Small three-helix binder against mL53: how each substitution fares

Target: large ribosomal subunit protein mL53, from Saccharomycetales. Sequence: MITKYFTSAIVRMPPAGHAAKLARVFLAQIPPRQRTDIDVQFKLLNPTETAVPEIKVKFKDGTLLDVDPLTTSTREMVETFDRHSRKLQVEDALKE
Binder: an 89-residue minibinder. Starting sequence: MNEKLIKKNIKNFNSFAKNALKIYEELAKSPGLSKKYIEEVIEHIEDIIKLMQGFIREVIKDDPEAKKEQEEFVKRLKEIIEKLKKLLQ

Computed backbone of the complex, before any changes:
């Protein structure tokens, strides 16, 4: 997962299940060097809460992208964020 | 180094820690949880501990108060894992 262009991330995860696992995979794929460059907010949802799980990313260009952690696979999540990161990577290369 | 963002991330992590301890402690007291659900919760807590230990090592090693708070959080999560493991017996 390309995280160089992330400015913030919001992760809301339940205590168990697929969405919890996807949220942990997302957090684990942020390289240690980039953890201090990204505003990462995460919360464990109480099983009785009406709030839904969420993985949302804000990019350096202001774009907001999210995935539905209840239905999204790891591959789909990575592809969704990487598609926009690659766009920004190309734009950076053209500015040189 | 973005010191303002590092302090914000430490604050966000501490808020998460308080939230998670409350929820996992209540789950450990809950009757009628299936063994499969308890096993999944233990796996999730173990992965959270690994994320926290990486965060302590790489990000907050130069802030001894924040480091102690995060180490206490990890200790309490490990205690919750032991309580959950007893429910599997």

Everything here about structure or binding is computed, not measured at the bench.

The first design changes four residues at once: L5K/N19Y/I23Y/H44V. Predicted binding outlook: strongly negative, so the starting design stays the running best. In that start, Leu5, Asn19 and Ile23 sit on the binder's helix 1. Leu5 lies against the target's Thr36 to Asp39, Asn19 hydrogen-bonds to the backbone of the target's Leu44, and Ile23 covers Leu44, Leu45 and Asn46. His44, on helix 2, touches Pro15, Ala16, Ala20 and Arg24 and hydrogen-bonds to Arg24. None of the four replacements can be placed reliably in the model, so the contacts can't say which one does the damage.

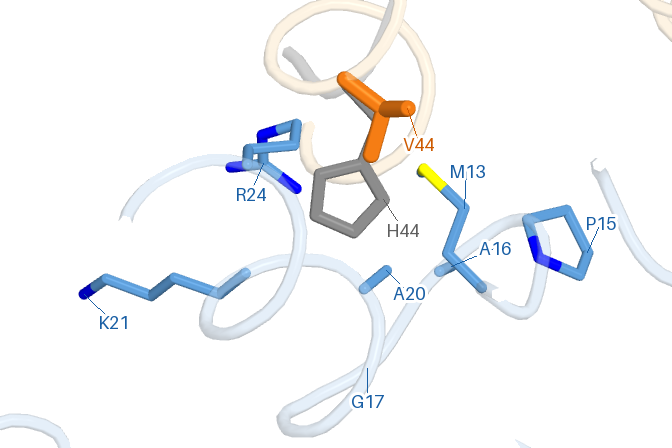
Close-up of H44V, with the old side chain in gray, the new one in orange and the target's Met13, Pro15, Ala16, Gly17, Ala20, Lys21 and Arg24 in blue. Only one of the repeated predictions is pictured each time, with dashes for its possible hydrogen bonds; only those that persist from model to model count as bonds in the text.

Next comes a single substitution on helix 1, I23D. It is predicted to weaken binding, and the running best is unchanged. Ile23 fits against the target's Leu44, Leu45 and Asn46; Asp23 keeps only faint contact with Leu44 and Asn46. The neighboring Asn19 also loses its contact with Leu44, including the hydrogen bond to that residue's backbone. The likely reason is that a charged side chain is a poor swap for a greasy one beside leucines.

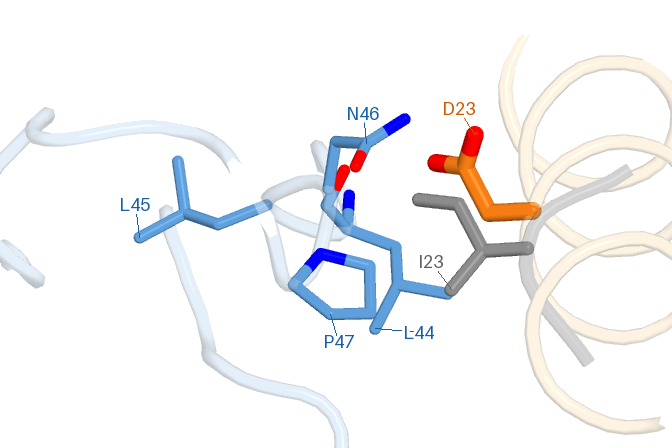
Close-up of I23D beside the target's Leu44, Leu45, Asn46 and Pro47.

The following design is H44M, on helix 2. With H44M, predicted binding comes out about equal to the running best, so it isn't carried forward. Met44 still touches the target's Ala20 and Arg24, but the contacts with Pro15 and Ala16 go, as does histidine's hydrogen bond to Arg24. Elsewhere, the binder's Tyr24 gains a hydrogen bond to the backbone of Pro15. That gain may offset part of the loss.

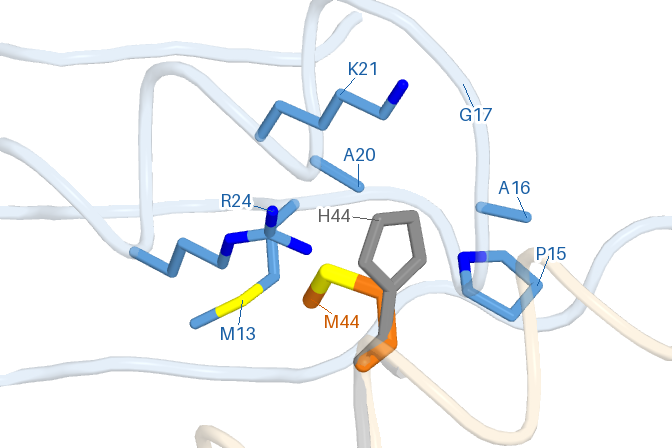
Close-up of H44M with the target's Met13, Pro15, Ala16, Gly17, Ala20, Lys21 and Arg24.

Now a triple, F16H/Y37M/G54R. Here's what it does to this binder, as modelled: it lowers affinity by a wide margin, and the running best stands. Phe16, on helix 1, covers the target's Met13, Phe42, Lys43 and Leu44. Tyr37, on helix 2, rests on Ala16, while Gly54, further along that helix, has no lasting target contact. The model can't settle the position of any replacement. Histidine is more polar than phenylalanine, which may suit that greasy patch poorly, but the three changes can't be separated.

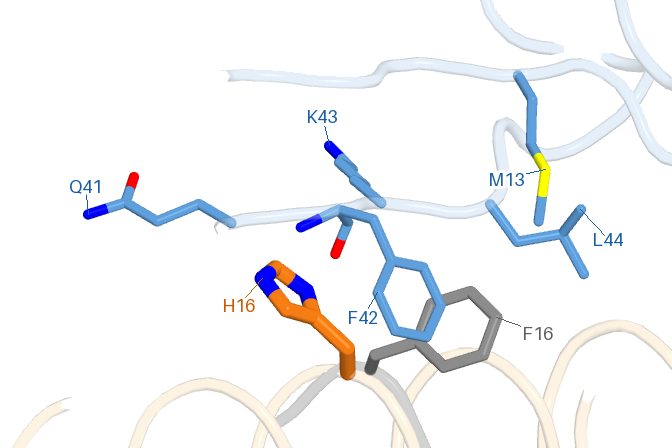
Close-up of F16H with the target's Met13, Gln41, Phe42, Lys43 and Leu44.

Mutation: F13W/F16W/I23Y/H44W | predicted binding call: weakened relative to the running best, which stays in place. Trp13 still touches the target's Phe42, as Phe13 does. Trp16 keeps Phe42 and Lys43 but loses Met13 and Leu44. Tyr23 exchanges Leu45 for Pro15 and Pro47, and Trp44 reaches Met13, Pro15 and Arg24. Glu40 gains Ala16, but Asn19 loses its hydrogen bond and packing at Leu44, and Leu27 loses Pro15. One possible reading is that so much added ring bulk disturbs the fit nearby; no single substitution can be blamed.

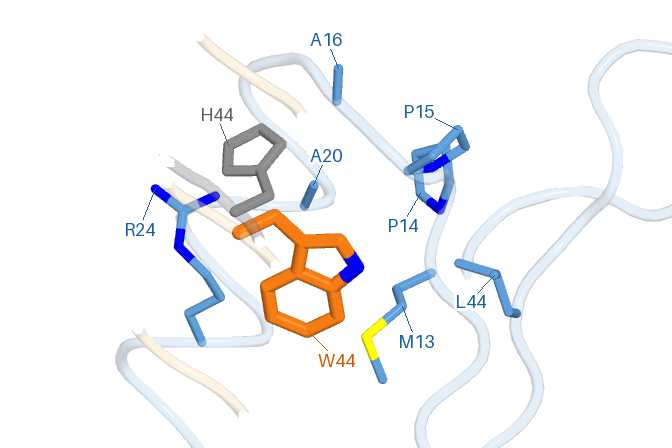
Close-up of H44W with the target's Met13, Pro14, Pro15, Ala16, Ala20, Arg24 and Leu44.

The next design is Y24V, on helix 1. Predicted binding outlook: strongly positive, and it becomes the running best. Tyr24 touches the target's Pro15 and Leu44, whereas Val24 has no lasting contact. Asn12 now meets Phe42, and Ile23 and Val41 meet Pro15. Against that, Asn9 loses hydrogen bonds to the backbone of Ile38 and Val40, and Asn12 loses one to Asp39. The contacts don't explain a gain this large.

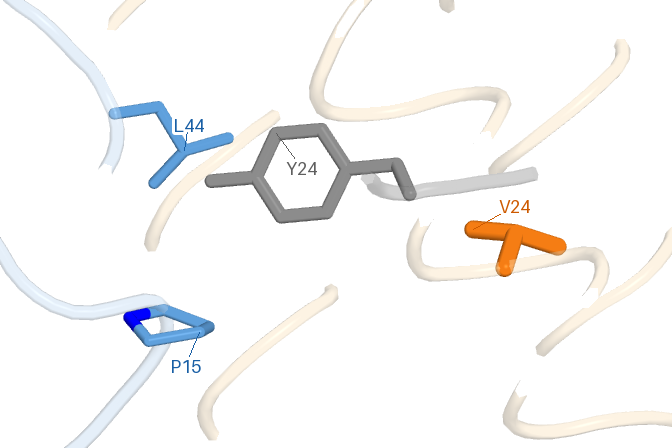
Close-up of Y24V with the target's Pro15 and Leu44.

On that background, the substitution F16L is predicted to weaken binding, so Phe16 stays. Phe16 lies against the target's Met13, Phe42 and Leu44; Leu16 keeps only Phe42. Ile23 also loses Pro15. Leucine is smaller and has no ring, which probably leaves this patch less well covered.

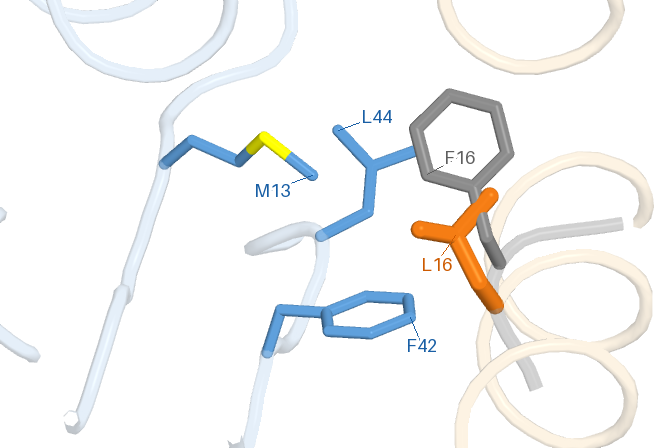
Close-up of F16L with the target's Met13, Phe42 and Leu44.

Then four substitutions together: L5M/F13D/V41L/H44A. With them, predicted binding comes out far stronger than for the running best, and all four are carried forward. Met5 touches the target's Thr36, Asp37, Ile38 and Asp39, regaining Ile38. Asp13 gives up Phe42 for a salt bridge with Arg35, a sensible pairing of opposite charges. Leu41 adds Leu44 to Pro15. Ala44 keeps only Arg24, losing histidine's wider contacts and hydrogen bonds. Asn9 gains a hydrogen bond to Arg35 and another to the backbone of Ile38, while Asp47 loses its packing on Arg24. The credit belongs to the set, not to any one member.

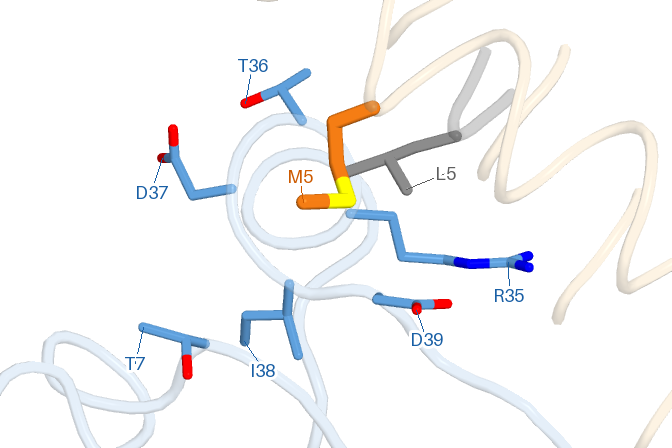
Close-up of L5M with the target's Thr7, Arg35, Thr36, Asp37, Ile38 and Asp39.

M5K tests position 5 alone. Here's what it does to this binder in the model: it lowers affinity, and Met5 stays. Lys5 still touches the target's Thr36, Asp37 and Asp39, and it gains hydrogen bonds to the backbone of Thr7 and Asp37, but it loses Ile38. Even with acidic residues nearby, lysine's charge probably doesn't make up for methionine's greasy contact.

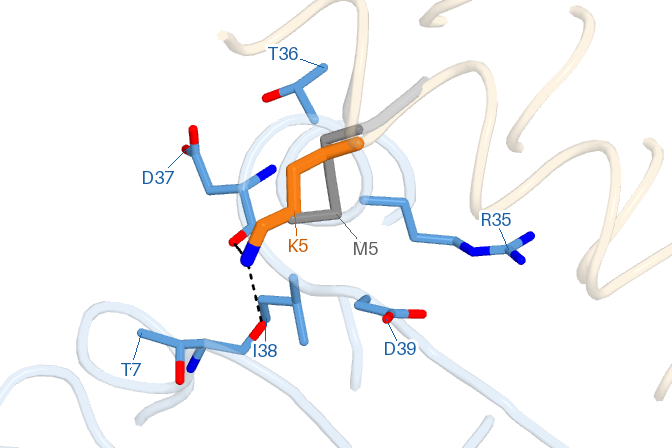
Close-up of M5K with the target's Thr7, Arg35, Thr36, Asp37, Ile38 and Asp39.

Mutation: E40W | predicted binding call: weakened relative to the running best, so Glu40 is kept. On helix 2, Glu40 touches the target's Ala16, hydrogen-bonds to the backbone of Gly17 and forms a salt bridge with Lys21. Trp40 packs against Ala16 and Ala20 but has neither polar link. Phe16, Ile23 and Tyr37 each lose a contact too. The lost charge pairing is a plausible cause.

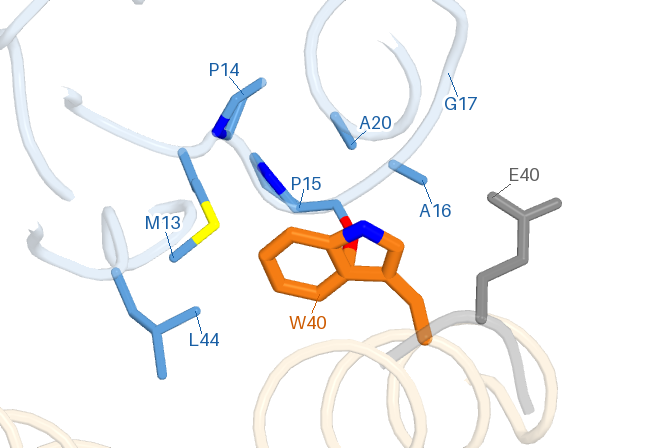
Close-up of E40W with the target's Met13, Pro14, Pro15, Ala16, Gly17, Ala20 and Leu44.

Next is S15T, on helix 1. Predicted binding outlook: neutral, and the running best doesn't change. Neither Ser15 nor Thr15 has a lasting target contact, which fits the flat result.

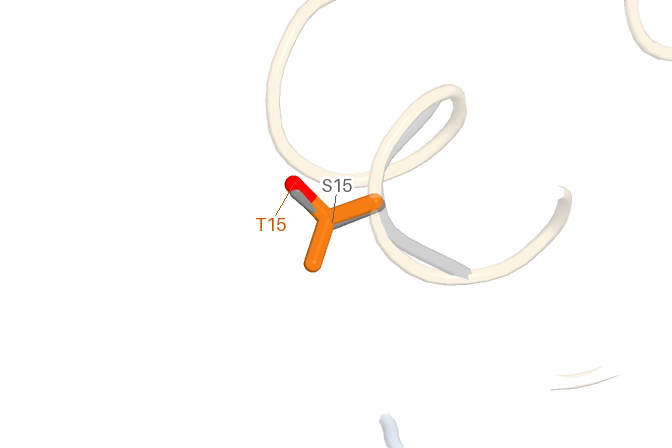
Close-up of S15T, where no target residue is close enough to be drawn.

The design E40W/L41D/M52N/F55P puts four substitutions on helix 2. Together they are predicted to weaken binding severely, and none is kept. Beforehand, Glu40 has the links just described, Leu41 touches the target's Pro15 and Leu44, Met52 grazes Phe42, and Phe55 lies on Arg35. Afterward, none of the four has a dependable position. Proline commonly disrupts helices, so F55P may contribute, but the set doesn't isolate it.

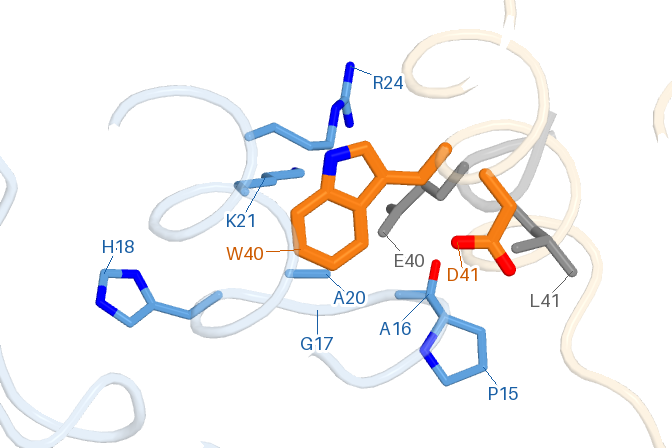
E40W and L41D laid onto the earlier design's pose, with the target's Pro15, Ala16, Gly17, His18, Ala20, Lys21 and Arg24.

Another combination follows: N19M/L41Y/G54V. With it, predicted binding comes out far weaker than for the running best, which remains as it was. Met19 still touches the target's Leu44 but loses asparagine's hydrogen bond to its backbone. Tyr41 keeps Pro15 and Leu44, and Val54 packs more firmly on Pro32. Ile23 gains Pro15 and Pro47, and Asp47 gains packing on Arg24, while Glu43 loses a salt bridge with Arg24. The missing polar links may matter, though the size of the drop isn't clear from the contacts.

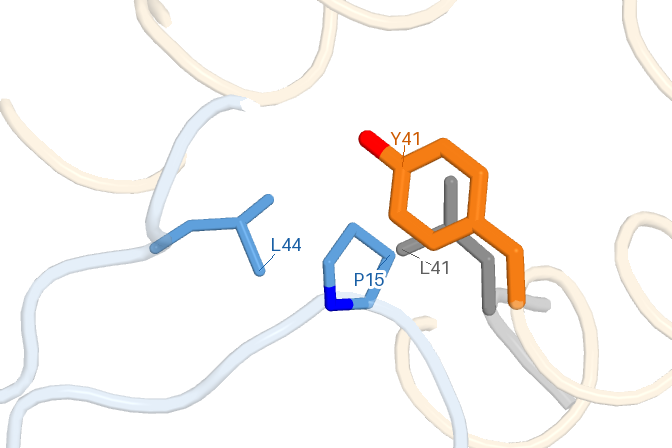
Close-up of L41Y with the target's Pro15 and Leu44.

D13F/E26R/L41V/I80V returns positions 13 and 41 to their starting residues and changes two others. Here's what it does to this binder, by prediction: it lowers affinity, so the running best holds. Phe13 packs on the target's Arg35 and Phe42 but can't form aspartate's salt bridge. Arg26 loses glutamate's hydrogen bond to Asn46, and Val41 keeps Pro15 without Leu44. Residue 80, on helix 3, touches nothing on the target either way. Losing the charge pair at Arg35 is a reasonable suspect, not a proven one.

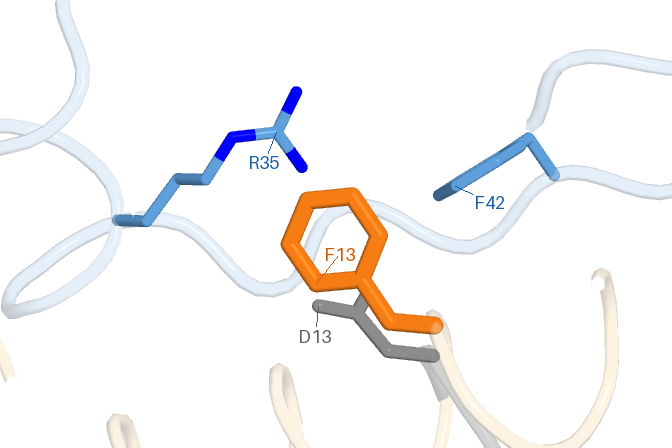
Close-up of D13F with the target's Arg35 and Phe42.

Mutation: V24F/S30T/Q70L | predicted binding call: improved relative to the running best, and all three are carried forward. Phe24 packs on the target's Leu44, where Val24 has no lasting contact. Residues 30, in a loop, and 70, on helix 3, don't touch the target before or after. Asp13 gains Phe42, Phe16 gains Met13 and Leu27 gains Pro15, while Glu26 loses its hydrogen bond to Asn46. A greasy ring beside a leucine may help, but the trio shares the credit.

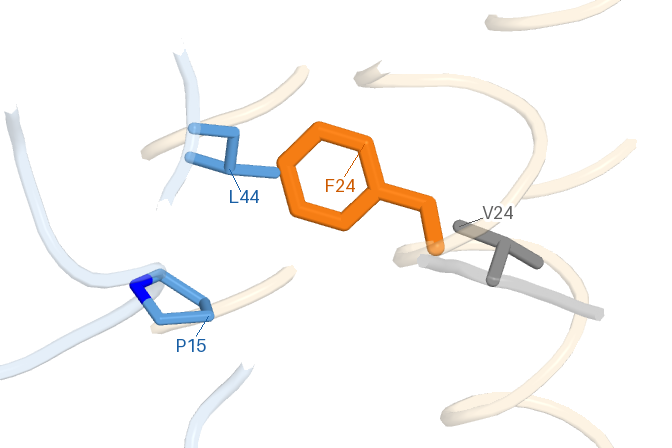
Close-up of V24F with the target's Pro15 and Leu44.

Then comes M5Y/N12D/L41D. Predicted binding outlook: strongly negative, and the running best stays. Met5 covers the target's Thr36 to Asp39, Asn12 hydrogen-bonds to Asp39 and to the backbone of Val40, and Leu41 touches Pro15. The model can't place any replacement with confidence. Asp12 would put a negative charge near Asp39, a likely source of repulsion, though its share can't be separated.

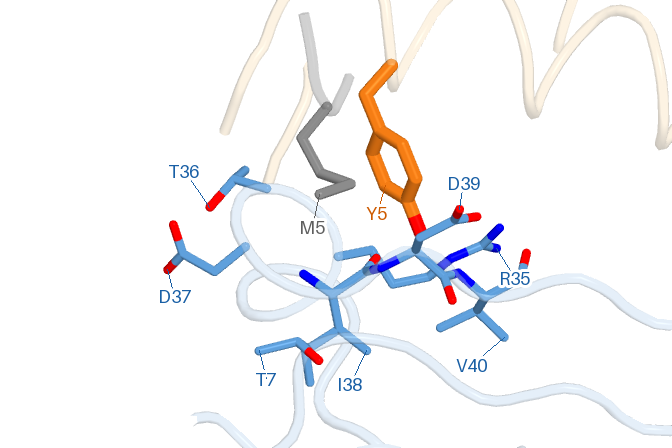
M5Y laid onto the earlier design's pose, with the target's Thr7, Arg35, Thr36, Asp37, Ile38, Asp39 and Val40.

The overall best is therefore the design completed by V24F/S30T/Q70L, predicted to bind far better than the start. Sequence: MNEKMIKKNIKNDNSFAKNALKIFEELAKTPGLSKKYIEELIEAIEDIIKLMQGFIREVIKDDPEAKKELEEFVKRLKEIIEKLKKLLQ

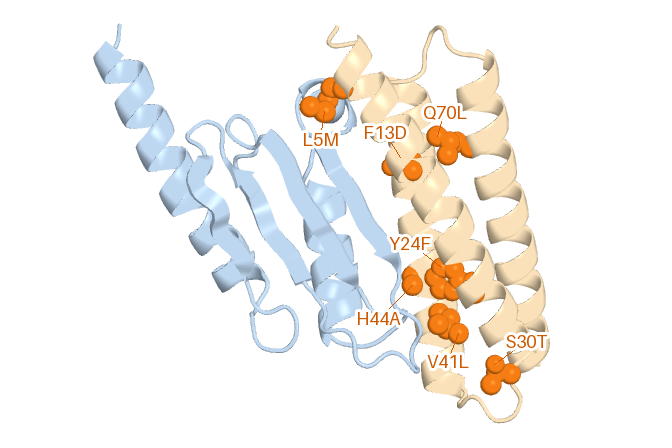
The whole final complex, with the target in pale blue, the binder in pale orange and the side chains that differ from the start as orange spheres.

So what does this target want from a binder? The predictions favor a greasy stripe along helix 1. Phe16 should stay a phenylalanine: leucine alone does worse, and the sets with histidine or tryptophan also fall. Ile23 should stay greasy, since aspartate alone hurts. Position 5 favors methionine over lysine. Position 24 does better without tyrosine; valine helps on its own, and phenylalanine ranks higher still, but only alongside two other changes.

Polar residues belong at particular spots. Asn9, Asn12 and Asn19 link to the strand backbone or the residues leading into it, and the sets that alter Asn12 or Asn19 do badly. Asp13 is well matched to Arg35, though it is only tested in groups. On helix 2, Glu40 is favored over tryptophan near Gly17 and Lys21. Leu41 suits Pro15, and both sets that put aspartate there fail badly. Position 44 tolerates methionine, while small alanine appears in a winning set.

The things to avoid are charge in the greasy stripe, extra aromatic bulk at several positions at once, and trading a well-placed polar link for mere surface contact.